# Shaping a minibinder against an Asticcacaulis PIN domain protein

The starting design was a 64-residue minibinder that rested two helices and their flanking loops against a PIN domain-containing protein from Asticcacaulis. All structures and outcomes described here came from computation, and none was measured in the laboratory.

Target sequence, possibly one domain of the protein: MTAVLDSSAVLALLWREKGCDIVETYLRDAMISTINLAEVYTKCTERSVDPGVVASVLAKQSVTIVDFSAPQALLAGKLRQQTKALGLSLGDRACLAVAMMERATVVTADKPWANVGLNLKIVVIR

Starting binder: VKLKKKPTYEEMEEFRKVVEEGQKVLRKALRKLGFSEKDTEKLVEKFEYLAIGAVLEAYAPVLN

The binder's Lys6, Pro7, Met12 and Tyr59 gathered around target Arg16, while its Tyr9 lay against target Glu17 and Lys18. Along the binder's second helix, Tyr49 met target Arg47, Ile52 and Leu56 touched target Trp15, and Glu57 hydrogen-bonded to the backbone of target Asp50. In the binder's tail, Leu63 rested on target Val57 and Lys60.

## The terminal loops and the second helix

The first variant put glycine in place of Pro7, histidine in place of Glu57 and phenylalanine in place of Leu63, and it ranked worse than the start. It could not be placed reliably on the target, so its contacts were unknown and no single substitution could be blamed. The starting design remained the running best.

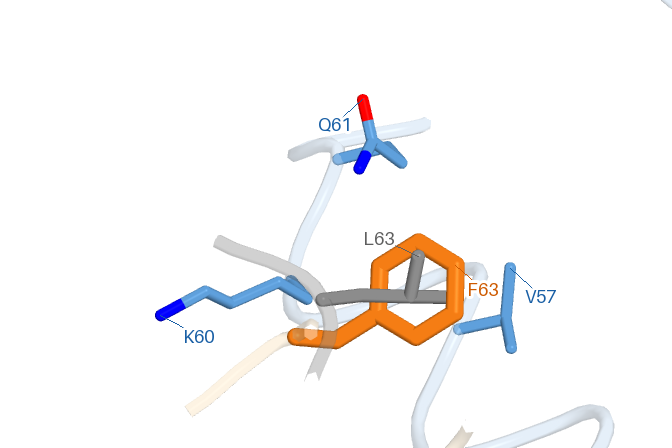
Phenylalanine in place of Leu63, with the old side chain gray, the new one orange, and target Val57, Lys60 and Gln61 blue. Only one of the repeated predictions is pictured each time, with dashes for its possible hydrogen bonds; some don't hold up in repeat predictions, and the text doesn't count them.

With isoleucine in place of Val25, asparagine in place of Tyr49 and phenylalanine in place of Leu63, the binder ranked far better. Asn49 retained the contact with target Arg47 and also reached target Glu46, hydrogen-bonding to its backbone. Phe63 lay against target Leu13 and Val57, a nonpolar pair suited to an aromatic ring, although binder Ala60 lost its backbone hydrogen bond to target Lys60. Position 25, in the first helix, had no lasting target contact before or after. All three substitutions were carried forward, their separate contributions unresolved.

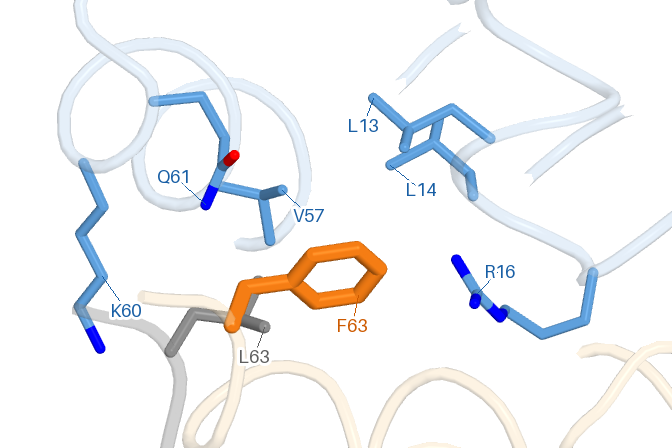
Phenylalanine in place of Leu63, shown with target residues including Leu13, Val57 and Lys60.

## The middle and end of the second helix

Isoleucine in place of Gly53, histidine in place of Glu57 and methionine in place of Tyr59 gave a variant that ranked far lower than the running best. Ile53 gained packing against target Ser48 and Val49, but the hydrogen bonds from binder positions 57, 59 and 49 to the target backbone disappeared. Those losses may have outweighed the gains, which included a salt bridge from binder Glu48 to target Arg47.

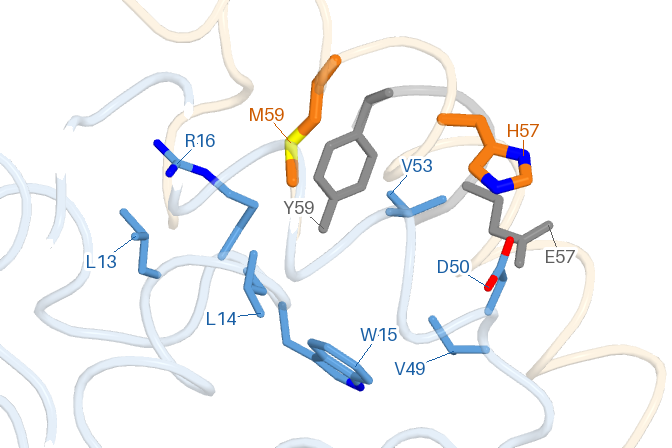
Histidine in place of Glu57 and methionine in place of Tyr59, near target Leu14, Arg16, Asp50 and Val53.

Tyrosine in place of Glu57, tried alone, was predicted to bind worse. Glutamate had touched target Val49 and Val53 and bonded to the backbone of target Asp50, whereas tyrosine only grazed Val53. Binder Leu56 also lost contact with target Val49, suggesting that the large ring fitted this surface poorly.

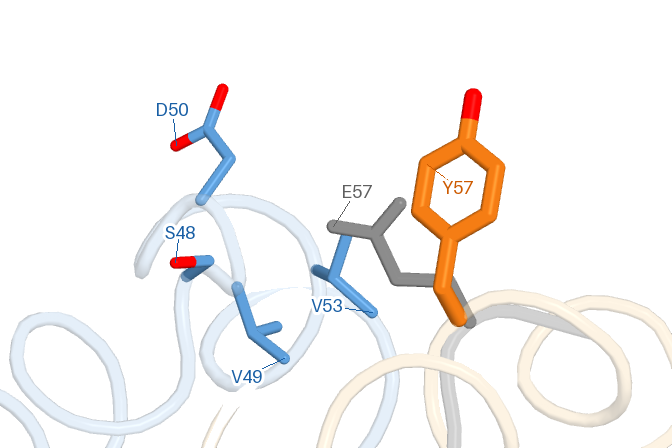
Tyrosine in place of Glu57, beside target Val49, Asp50 and Val53.

A variant with serine in place of Tyr59 ranked lower. The tyrosine had leaned on target Arg16 while hydrogen-bonding to the backbone of target Leu14, and serine maintained neither contact. Both side chains carry a hydroxyl, but serine probably lacked the reach to use it here.

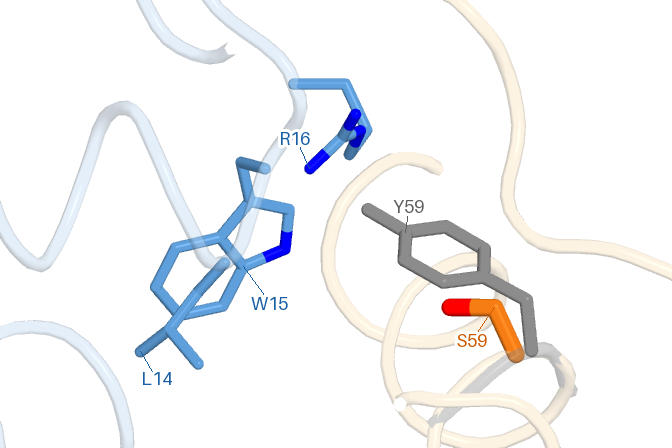
Serine in place of Tyr59, with target Leu14, Trp15 and Arg16.

Leucine in place of Ile52, together with isoleucine in place of Glu57, ranked higher, and both entered the running best. Leu52 preserved the contacts with target Trp15 and Arg47. Ile57 kept target Val49 but gave up target Val53 and the bond to Asp50, and binder Pro61 lost its backbone hydrogen bond to target Lys60. A nonpolar neighbor may have suited that Val49, but the contacts alone did not explain the gain.

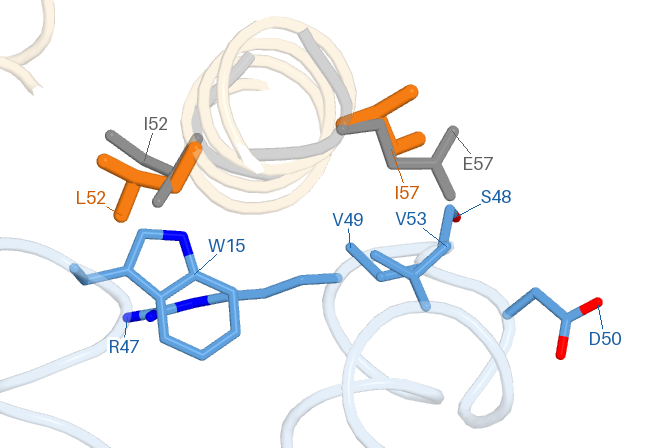
Leucine in place of Ile52 and isoleucine in place of Glu57, near target Trp15, Arg47, Val49 and Val53.

## The tail and its neighbors

The next variant had tyrosine in place of Asn49 and leucine in place of Phe63, and it was predicted to bind far worse. Restoring these starting residues removed the hydrogen bond to target Glu46 and the tail's packing against target Leu13 and Gln61. Because binder Ile25 was still present, the earlier gain probably owed much to position 49, position 63 or both.

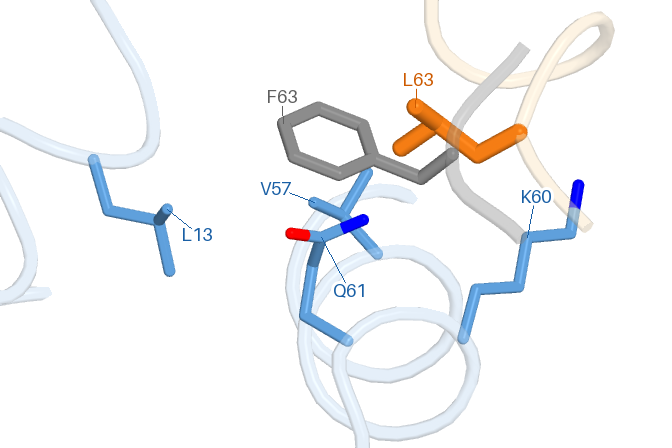
Leucine in place of Phe63, among target Leu13, Val57, Lys60 and Gln61.

Valine in place of Ala60 left the ranking essentially unchanged. Near the end of the second helix, alanine had only brushed target Val53 and Val57, and valine packed against both. The added nonpolar contact brought no evident benefit, and alanine stayed.

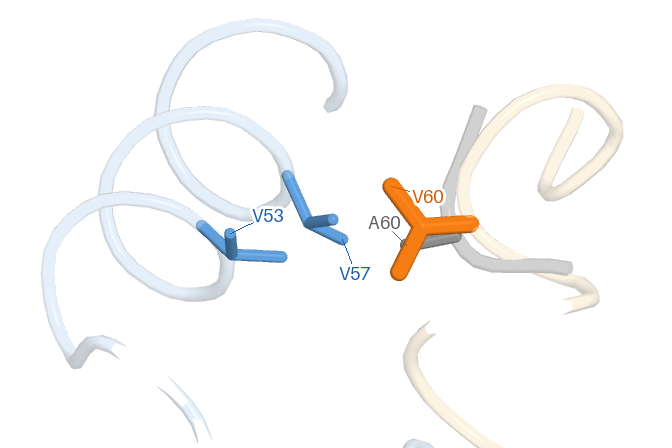
Valine in place of Ala60, beside target Val53 and Val57.

## The first helix and the surroundings of target Arg16

Leucine in place of Pro7, aspartate in place of Tyr9 and leucine in place of Phe63 together ranked far worse. No dependable bound arrangement emerged. The old residues had touched target Arg16 through Lys18 and the patch around target Leu13, so the damage could have arisen at either site.

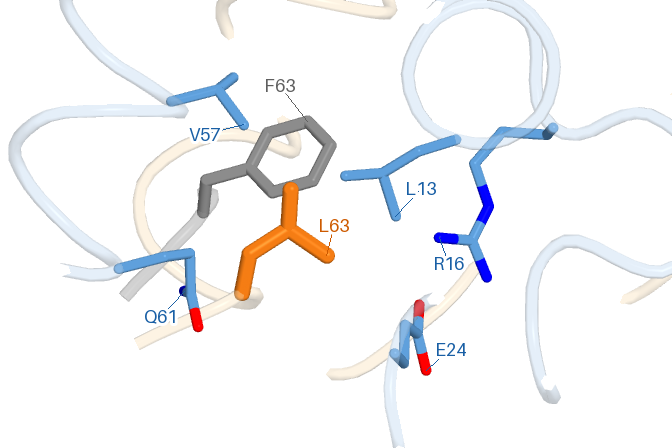
Leucine in place of Phe63, shown with target residues including Leu13, Val57 and Gln61.

Lysine in place of Glu21 was predicted to bind better and joined the running best. Neither side chain at this first-helix position made a lasting target contact, although the backbone hydrogen bond from binder Pro61 to target Lys60 returned. Reversing the charge may have altered longer-range electrostatics or the binder's own structure, but no direct contact accounted for the result.

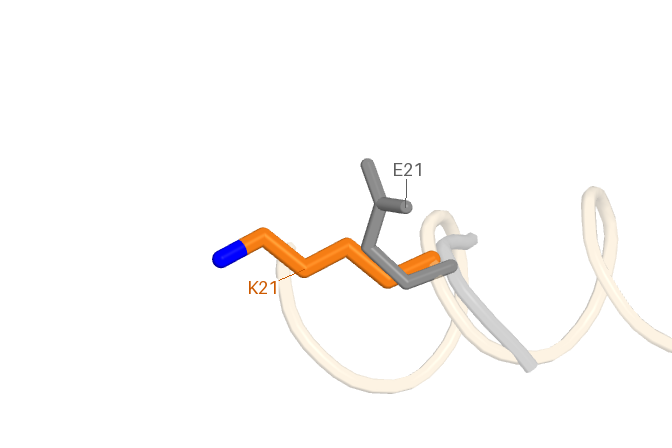
Lysine in place of Glu21, with no target residue near enough to be drawn.

On its own, aspartate in place of Tyr9 ranked far lower. The tyrosine had lain against target Glu17 and Lys18, and the variant had no trustworthy placement. A short, negative side chain would offer less packing surface and might be repelled by target Glu17.

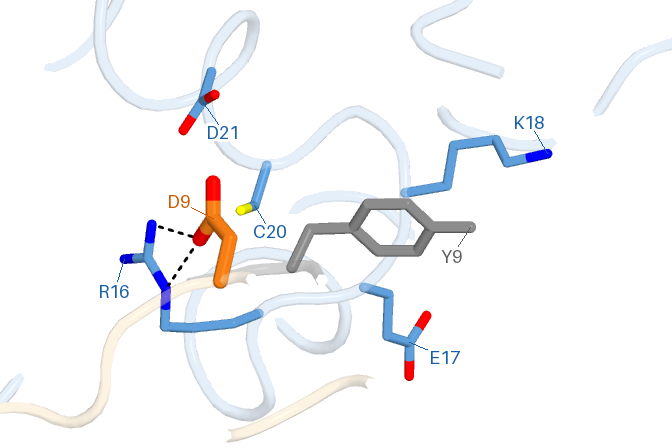
Aspartate in place of Tyr9, near target Arg16, Glu17 and Lys18.

With lysine in place of Tyr59, the binder was predicted to bind far worse, and its position on the target became uncertain. The substitution removed the ring that had met target Arg16 and the hydroxyl suited to bonding with target Leu14. Like-charge repulsion from the arginine could explain why lysine cost more than serine had.

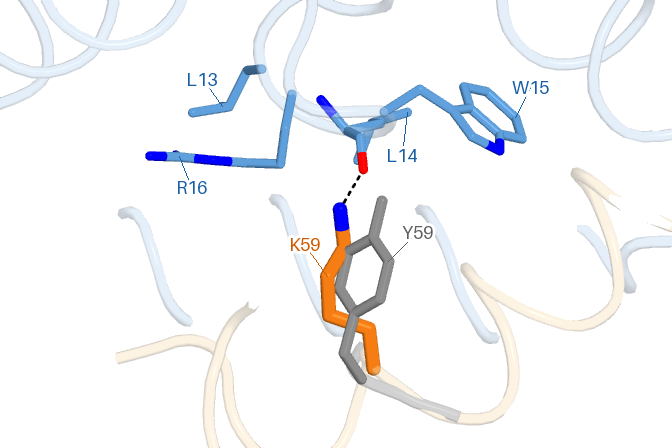
Lysine in place of Tyr59, with target Leu13 through Arg16.

Serine in place of Pro7 ranked far worse. In the binder's opening loop, proline had packed against target Arg16 and hydrogen-bonded to it through the backbone, whereas serine scarcely reached it. Binder Tyr59 also lost its bond to target Leu14. Proline's rigid ring plausibly held the loop in a shape that supported this whole cluster.

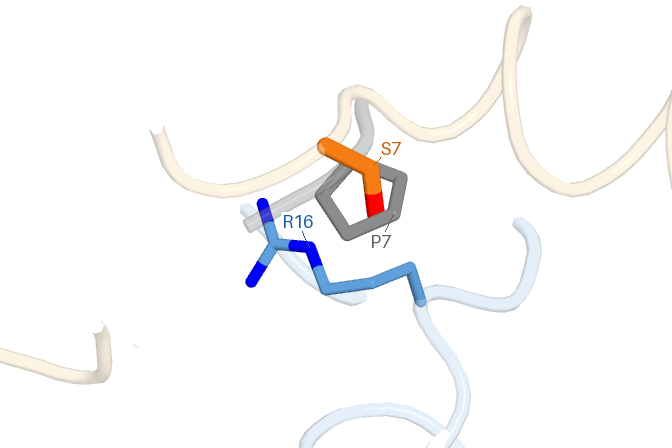
Serine in place of Pro7, beside target Arg16.

A variant combining leucine in place of Lys6, glutamate in place of Pro7 and aspartate in place of Asn49 ranked far lower. It yielded no reliable model of the complex. Leucine could not reproduce the lysine's salt bridge to target Glu24, and aspartate might have been repelled by target Glu46, but losing the proline alone could have been enough.

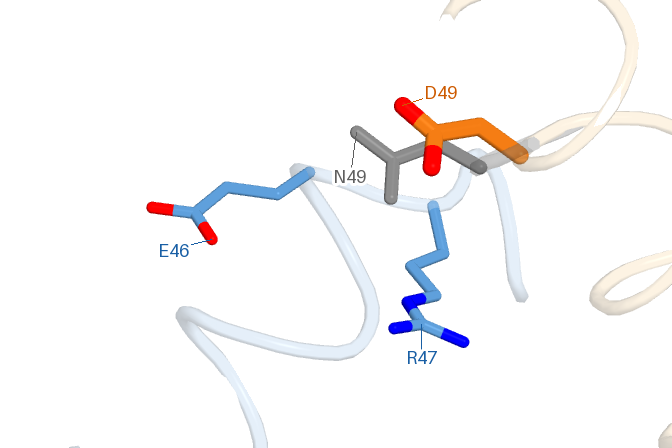
Aspartate in place of Asn49, with target Glu46 and Arg47.

## The patches around target Arg47 and Leu13

Phenylalanine in place of Met12, phenylalanine in place of Leu50 and aspartate in place of Leu52 produced a binder that ranked worse. Phe12 added contact with target Trp15, while Phe50 stayed at the fringe of the interface. Asp52 formed a salt bridge with target Arg47 but stopped packing against target Trp15, and binder Asn64 lost a backbone hydrogen bond to target Gln61. The salt bridge may not have repaid the lost nonpolar contact, though that exchange was not tested alone.

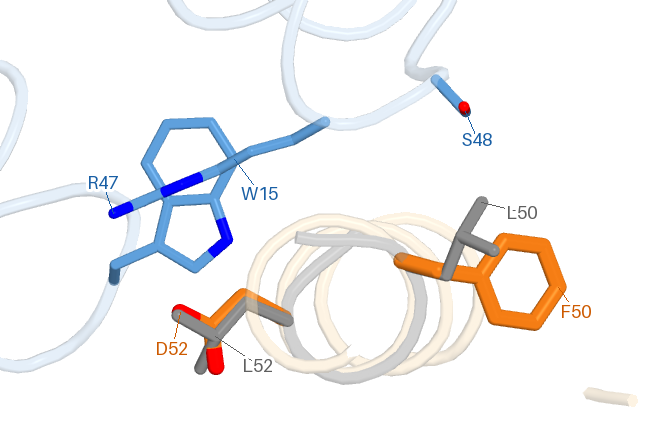
Aspartate in place of Leu52 and phenylalanine in place of Leu50, near target Trp15, Arg47 and Ser48.

Glycine in place of Phe63 was predicted to bind far worse. With no side chain, the position lost its hold on target Leu13 and Val57. Binder Tyr59 also stopped packing against target Arg16, and binder Asn64 lost its bond to target Gln61, suggesting that the ring had steadied its neighbors too.

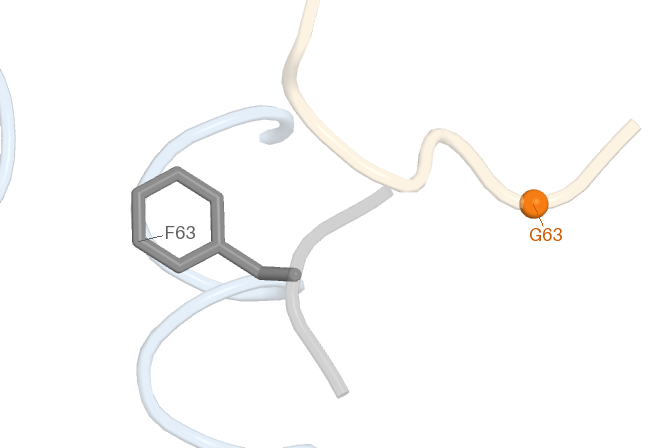
Glycine in place of Phe63, with the old binder overlaid on the new pose and no target residue near enough to be drawn.

The binder with glutamine in place of Tyr9, glutamine in place of Asn49 and valine in place of Ile57 ranked far lower. Each new residue kept its predecessor's target partners, yet binder Pro7 and Tyr59 both ceased packing against target Arg16. The substitutions may have shifted the fit around that arginine, but their effects could not be separated.

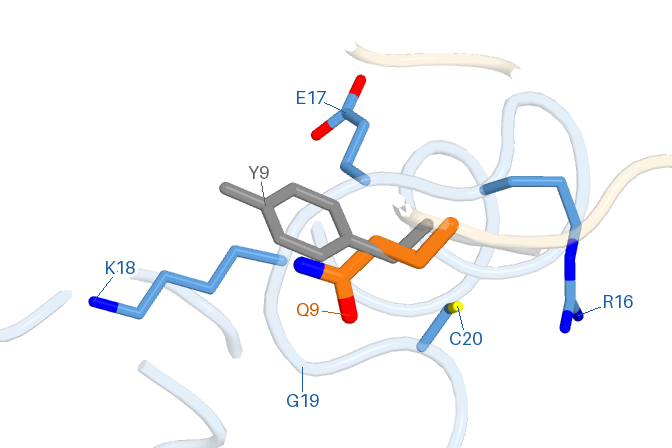
Glutamine in place of Tyr9, near target Arg16, Glu17 and Lys18.

Leucine in place of Asn49 ranked worse. Both residues touched target Glu46 and Arg47, and asparagine's earlier hydrogen bond was already absent from the running best, so its loss was not the explanation. A small polar side chain may have suited these charged neighbors better. Farther away, binder Pro61 lost its bond to target Lys60.

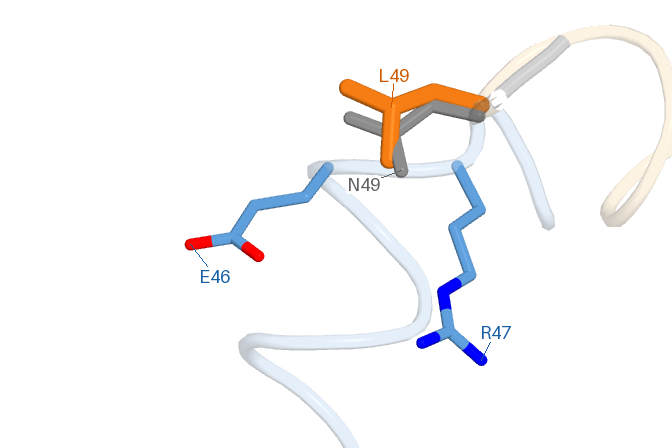
Leucine in place of Asn49, beside target Glu46 and Arg47.

## The whole interface

The best design overall carried Lys21, Ile25, Asn49, Leu52, Ile57 and Phe63. It ranked far better than the start, and its interface was predicted with confidence.

Final binder: VKLKKKPTYEEMEEFRKVVEKGQKILRKALRKLGFSEKDTEKLVEKFENLALGAVLIAYAPVFN

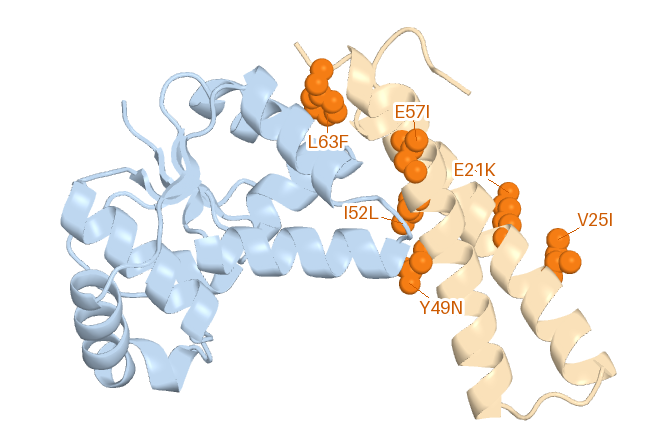
The whole final complex, with the target pale blue, the binder pale orange and the side chains that differ from the start as orange spheres.

The predictions favored a binder that surrounded target Arg16 and its neighbors with rings: a rigid proline at position 7, tyrosine at 9 against target Glu17 and Lys18, and tyrosine at 59 reaching the backbone of target Leu14. They also favored phenylalanine at 63 against target Leu13 and Val57. Single substitutions supported all four choices, as well as a small, neutral, polar asparagine at 49 and lysine over glutamate at 21, outside the contact surface. Aliphatic Leu52 and Ile57, flanking binder Leu56 over target Trp15 and Val49, were favored as a pair.

The predictions disfavored replacing the binder's four rings with small or charged residues, or placing tyrosine at 57 or leucine at 49. Extra packing or a new salt bridge did not guarantee a higher ranking, and the best-ranked design preserved its modelled contacts with both target Arg16 and the nonpolar patch around target Leu13.